The target is a phosphoesterase from Eubacteriales.

Target sequence: MSRVYYVSDYHFFHELALKRSRSEYFNDINEMNEEIIKRHNDKVKDDDHVYILGDVIVCEEKDLEEKLNMTVGRLKGHLHLILGNHDYKFRDNPIFLNYFETVEESKLIRDNNKWVQLCHYPILLWYRKNKGAYHVFGHMHDDSYTREFYIIKDEKNIFNACVEINNFEPCNLEELIMNNEIFYKKH

Starting minibinder sequence: GIEALADSSAKKVGAEYGLDADRMEYRLLAEFPLDEDKPNITVYVFVFHFDDKGIDIVVNALADNNTDDPDARTYRVLSAEPIDAR

Predicted structure:
């Protein structure tokens, strides 16, 4: 049966992301890109669905097609992009759009018996929040010190899908919940 | 409509952060009812881009569409960051 996975902020080719939050894991951009692709493809099969909560690739438009072919084009599964701040400039670029089955600003999905509100940014009001619905977001990476972090750390049913706290791989809801619990206990 | 909500929210946020709402563009990221039992209460998620300072502000806004009362509209700033800070 096809599975549903969540991941966010792959930041393929992004030197600053490597230096700021990933240097203990990867020595250079090529190693980072290749390891992320490997971990994605080790879990995701062709008929699975992956919701990428944004910031999939960071590069100049002139390099976009080549760099997409080297990275996103090698990812298995049905890829669904929720636009992040680094993606937004490509929102009307047909080359970019063709790498994804869907591209949206946000999305409400049903994962088994749970409503899941998808948005690149953490939000505090989402559909059916008071009735136990989940919210999955990106953008924050492994932030543990900003005002934004302290606002969201006390919220229930809200899960950071950024690779830095999720073993640089796509995760199902159970894995997201466990990884987030571990992250917020440390911080 | 939604443009009026976006404009009024941007003016309030711009005043709070010392930003010029006339140099604002917005993205509507999401629009949905609070839940199925409250279809007239709408939740919005905006990103307000203020070009004069290069800042994005993310806002949850809530509006009760059963009334024209401006006090039946609220918003909360979720983040205020330089463009592409993350």
């Amino acid at each position: 049966m096809s599975r549903v996975y969540y991941v966010s902020d792959y930041h393929f080719f992004h030197e600053l992301a490597l230096k700021r939050s990933r240097s203990e894991y990867f020595n250079d951009i090529n190693e980072m890109n290749e390891e992320i692709i490997k971990r994605h493809n080790d879990k995701v099969k062709d008929d699975d669905h992956v919701y990428i909560l944004g910031d999939v690739i960071v590069c100049e438009e002139k390099d976009l097609e080549e760099k997409l072919n080297m990275t996103v084009g090698r990812l298995k599964g049905h890829l669904h992009l929720i636009l992040g701040n680094h993606d937004y400039k490509f929102r009307d670029n047909p080359i970019f759009l063709n790498y994804f089955e869907t591209v949206e600003e946000s999305k409400l999905i049903r994962d088994n018996n749970k409503w899941v509100q998808l948005c690149h940014y953490p939000i505090l009001l989402w559909y059916r929040k008071n009735k136990g619905a989940y919210h999955v977001f990106g953008h924050m990476h492994d932030d543990s010190y900003t005002r934004e972090f302290y606002i969201i750390k006390d919220e229930k049913n809200i899960f950071n899908a950024c690779v830095e706290i999720n073993n640089f791989e796509p995760c199902n809801l159970e894995e997201l919940i466990m990884n987030n619990e571990i992250f917020y206990k440390k911080h | 409509g939604i443009e009026a909500l976006a404009d009024s929210s941007a003016k309030k946020v711009g005043a709070e952060y010392g930003l010029d709402a006339d140099r604002m563009e917005y993205r509507l990221l999401a629009e949905f009812p609070l839940d199925e039992d409250k279809p007239n209460i709408t939740v919005y998620v905006f990103v307000f881009h203020f070009d004069d300072k290069g800042i994005d502000i993310v806002v949850n806004a809530l509006a009760d569409n059963n009334t024209d009362d401006p006090d039946a509209r609220t918003y909360r700033v979720l983040s205020a960051e330089p463009i592409d800070a993350r």

All structures and binding changes described here came from computational prediction, and none was measured.

The first design combined Leu28Asn, Leu34Gln, Asp35Ala and Arg86Tyr, and was predicted to impair binding severely. The binder's Arg86 had formed a salt bridge with target Asp143 and backbone hydrogen bonds with Asn85 and His86, whereas tyrosine lay against His11 and Leu16. Binder positions 34 and 35 lost hold of target Arg128, and the binder shifted. No single replacement could be blamed.

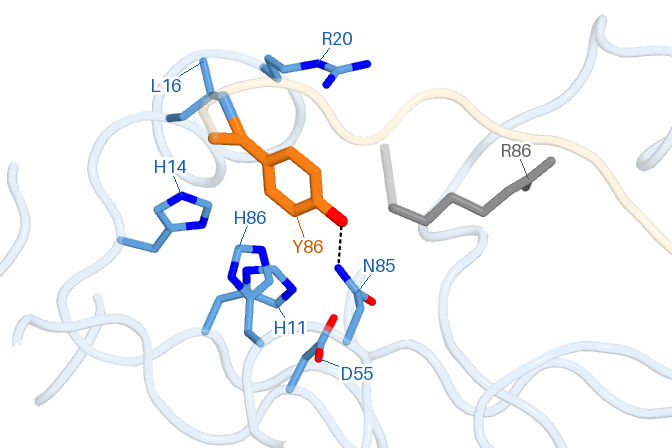
Arg86Tyr near target His11, Leu16 and His86, with the old binder laid onto the new pose, the old side chain gray, the new one orange and target residues blue. In every panel, a dashed line is a polar contact in that particular model; the discussion ignores those that don't recur across predictions.

Together, Arg27Glu, Phe32Tyr, Glu36Asp and Arg76Leu were expected to reduce affinity sharply. Tyr32 added a hydrogen bond to the backbone of target Leu125, Asp36 kept both salt bridges, and Leu76 moved from target Leu124 to Leu125. Glu27, however, lost the salt bridge to target Glu105, and placing one acid near another may have outweighed any gain.

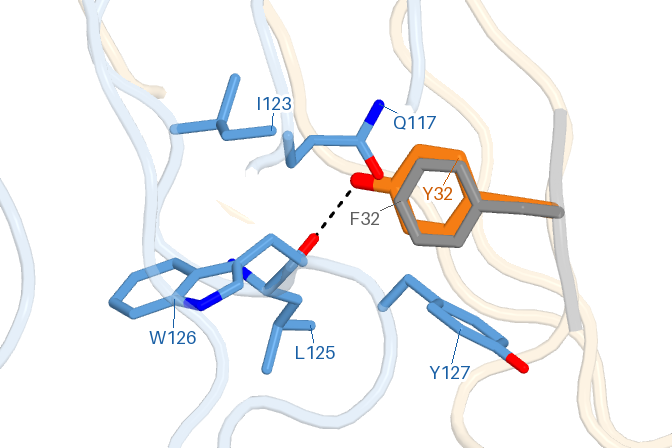
Phe32Tyr beside target Leu125, Trp126 and Tyr127.

Ala30Val alone was predicted to be very harmful. On the binder's first strand, alanine had grazed target Ser106, and valine reached Gln117 and Ile123 only lightly. The binder shifted, and its Leu34 lost a backbone hydrogen bond to target Arg128. Valine branches close to the backbone and may have fitted this spot poorly.

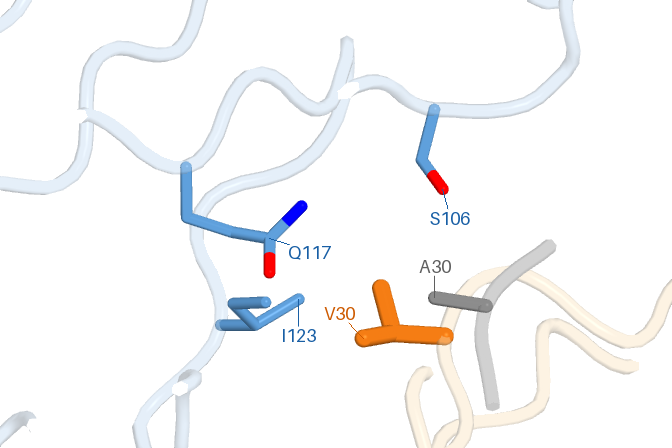
Ala30Val with target Ser106, Gln117 and Ile123.

On the same strand, Arg27Phe was expected to hurt. Phenylalanine still rested against target Tyr88 but could not form the salt bridge with Glu105, suggesting that arginine's charge mattered as well as its bulk.

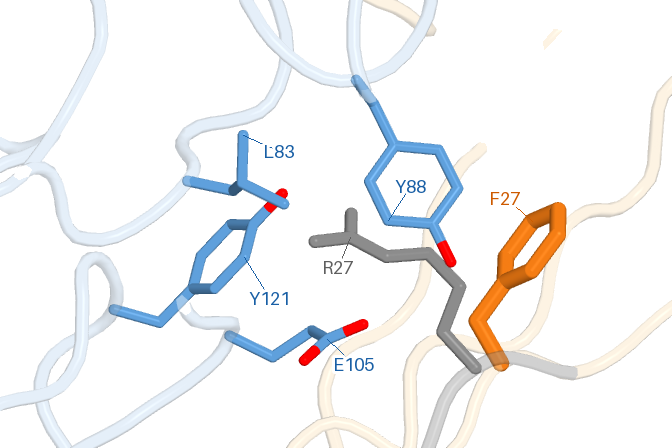
Arg27Phe near target Tyr88 and Glu105.

Asn60Gln, on the binder's third strand, was predicted to improve binding. Glutamine kept asparagine's hydrogen bonds to the backbone of target Leu124 and Leu125, and its nonpolar contact extended to Leu124. The extra methylene probably let the amide serve the same partners while covering more of this hydrophobic loop. This design became the parent.

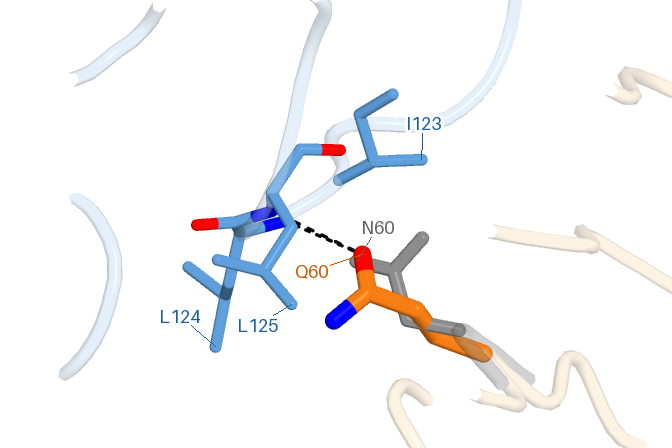
Asn60Gln beside target Ile123, Leu124 and Leu125.

The prediction for Pro82Asp was reduced affinity. Neither residue, on the fourth strand, made lasting contact with the target, so direct contacts did not explain the result. Proline's rigidity may have helped position the binder's tail, since Arg86 lost its hydrogen bond to target Met140.

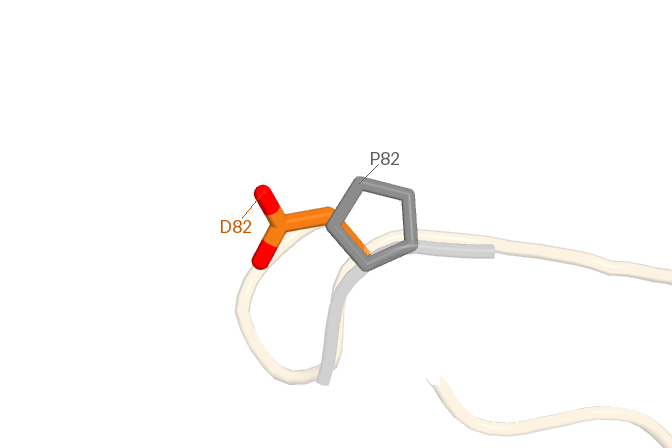
Pro82Asp, with no target residue close enough to be drawn.

Arg23Ala, Ala30Leu, Val45Ala and Arg73Tyr were jointly expected to enhance affinity. Leu30 settled against target Ser106, Gln117 and Ile123, while the smaller Ala45 drew back from Ile123. Binder positions 23 and 73 stayed off the interface. Leucine branches farther out than valine and may have used room freed at position 45, although neither replacement was tried alone. All four were carried forward in the new parent.

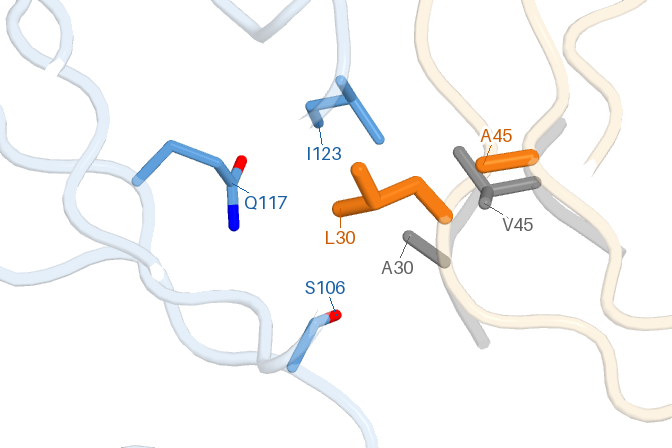
Ala30Leu and Val45Ala with target Ser106, Gln117 and Ile123.

A design with Glu36Asp, Leu62Met, Arg76Glu and Arg86Ala was predicted to be harmful. Ala86 made backbone hydrogen bonds to target histidines but gave up the Asp143 salt bridge. The shorter Asp36 no longer paired with target Lys131, and Glu76 only brushed Leu124, while Met62 preserved contact with Leu125. The lost charge pairs were a plausible cause.

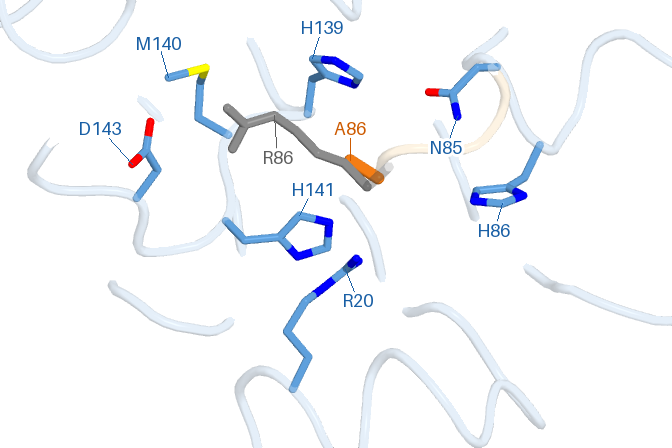
Arg86Ala near target His86, His139, Met140 and Asp143.

Leu29His, Ala45Lys, Arg76His and Leu78Ala were expected to hurt greatly. The prediction could not place this binder reliably, so its new contacts were unknown. In the parent, Leu29 lay against target Cys119 and Tyr121, Ala45 sat near Ile123, and Leu78 covered Ile123 and Leu124. Adding polar groups and removing bulk probably spoiled this largely nonpolar fit.

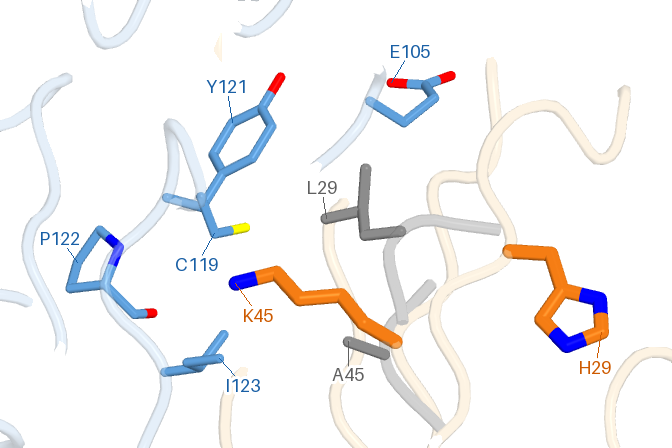
Leu29His and Ala45Lys near target Cys119, Tyr121 and Ile123, with the variant laid onto the parent's pose.

By itself, Glu81Arg was predicted to impair binding greatly. On the fourth strand, glutamate had hydrogen bonded to target His139 despite sitting near the acidic Glu148. Arginine formed a salt bridge with Glu148 but abandoned His139, while the binder's Leu34 and Leu62 lost contact with target Leu125. The new charge pair apparently came at the expense of the wider fit.

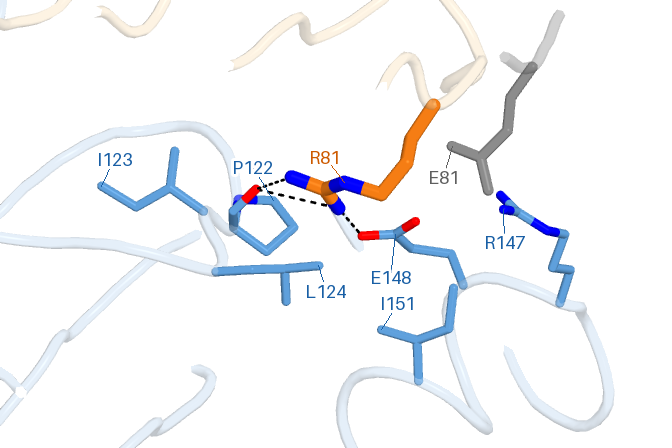
Glu81Arg near target Pro122, Leu124 and Glu148, with the old binder laid onto the new pose.

In the binder's tail, Ala85Leu was predicted to be harmless, with essentially no change in binding. Both residues bonded to target Arg20 through their backbone, which probably made the added bulk irrelevant. The parent kept alanine.

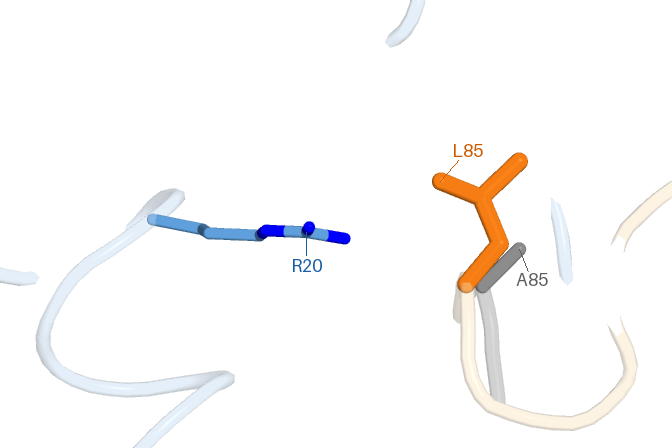
Ala85Leu beside target Arg20.

With Glu36Lys, Arg76Tyr, Glu81Lys and Ala85Glu, affinity was expected to fall steeply. The binder's Glu36 had paired with target Arg128 and Lys131, whereas lysine brought a positive charge up to Arg128, a likely source of repulsion. Lys81 traded the His139 hydrogen bond for a salt bridge with target Asp143, Tyr76 left Leu124, and Glu85 lost the bond to Arg20.

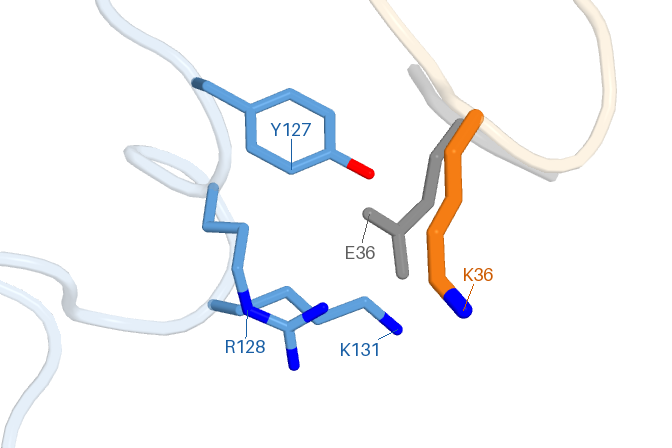
Glu36Lys with target Tyr127, Arg128 and Lys131.

The combination of Glu3Asp, Lys12Ala, Glu36Asp and Glu81Asp was predicted to impair binding. The two helix replacements lay away from the target, and Asp81 still bonded to target His139. Asp36 kept its hydrogen bond to target Tyr127 but lost both salt bridges. Aspartate had retained them in an earlier design, so its shorter reach seemed to make them less dependable rather than impossible.

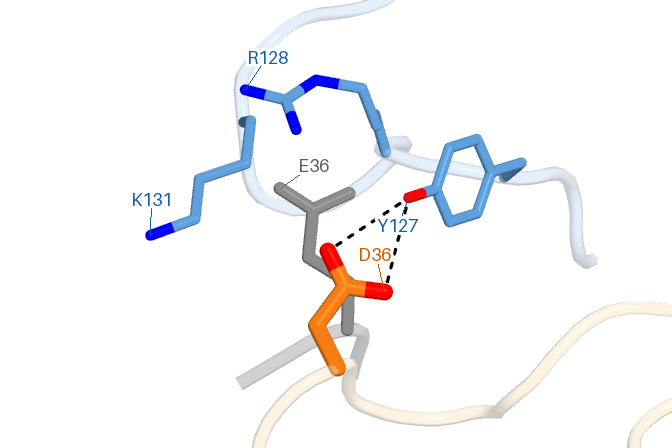
Glu36Asp with target Tyr127, Arg128 and Lys131.

Phe32Tyr, Leu34Asp, Glu81Asp and Ala85Asp together were expected to hurt. Tyr32 gained a hydrogen bond to the backbone of target Trp126, Asp85 gained a salt bridge with Arg20, and Asp81 kept the existing contacts. However, Asp34 lost leucine's nonpolar contact with target Leu125, and the binder's nearby Glu36 let go of Tyr127 and Arg128. Loosening this binder loop may have cost more than the new bonds returned.

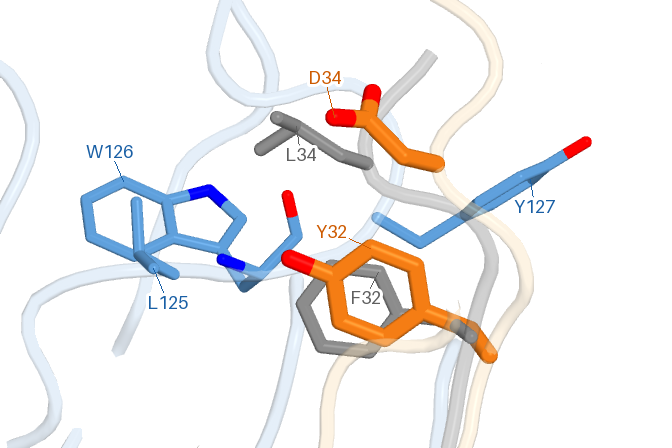
Phe32Tyr and Leu34Asp beside target Leu125, Trp126 and Tyr127.

For Arg27Glu, Leu29Val, Glu36Gln and Ser79Asn, the prediction was a large loss of affinity. Glu27 faced the like charge of target Glu105 and lost arginine's hydrogen bonds to Leu83 and Tyr121. Val29 kept its backbone bond to target Ser106 but fell short of Cys119 and Tyr121. Neutral Gln36 made hydrogen bonds but no salt bridges, and Asn79 only skimmed target Glu148. Several losses probably added up.

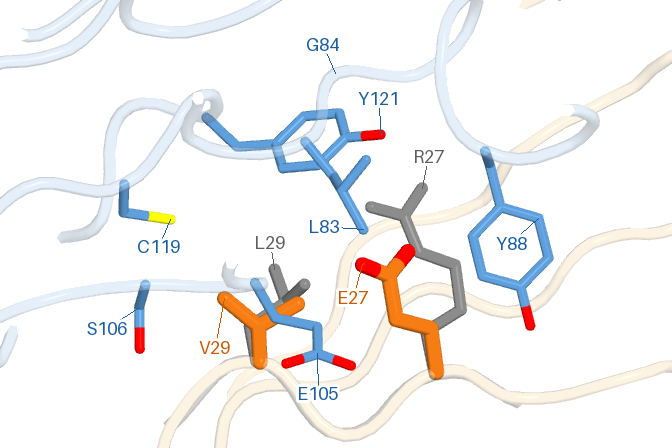
Arg27Glu and Leu29Val near target Tyr88, Glu105, Ser106, Cys119 and Tyr121.

The best design overall carried Arg23Ala, Ala30Leu, Val45Ala, Asn60Gln and Arg73Tyr, and was predicted to bind far better than the start, with a confidently modelled interface.

Final sequence: GIEALADSSAKKVGAEYGLDADAMEYRLLLEFPLDEDKPNITVYAFVFHFDDKGIDIVVQALADNNTDDPDAYTYRVLSAEPIDAR

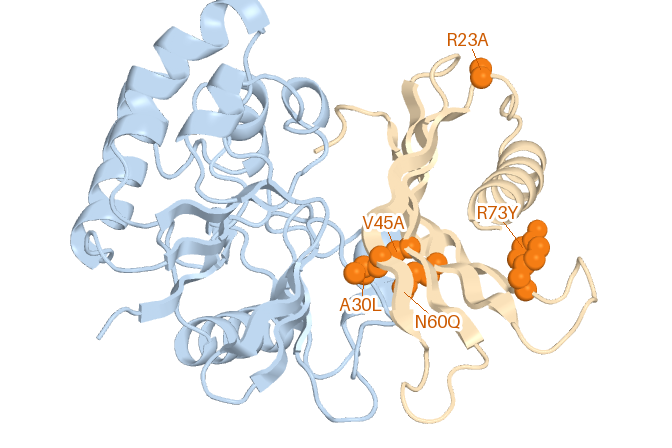
The final complex, with the target pale blue, the binder pale orange and the side chains that differ from the start as orange spheres.

Overall, the predictions favored a binder that covered the target's Tyr121 to Tyr127 stretch with nonpolar side chains: leucines at 29, 30, 34, 62 and 78, valines at 43, 47 and 58, and Phe32. Leu30 was favored in a design that also had a small residue at 45. Gln60, bonding to the target backbone within this patch, was the one gain isolated to a single replacement.

Around that patch, the predictions favored the binder's Arg27 against target Glu105, Glu36 and Asp37 against the basic Arg128 and Lys131 loop, Glu81 at His139, and Arg86 at Asp143, though much of this evidence came from combined replacements. Position 85 tolerated extra bulk. The changes to avoid were removing Arg27's charge, reversing the charge at 36 or 81, valine at 30 in the starting background, aspartate in place of Pro82, and polar or smaller residues in place of the interface leucines.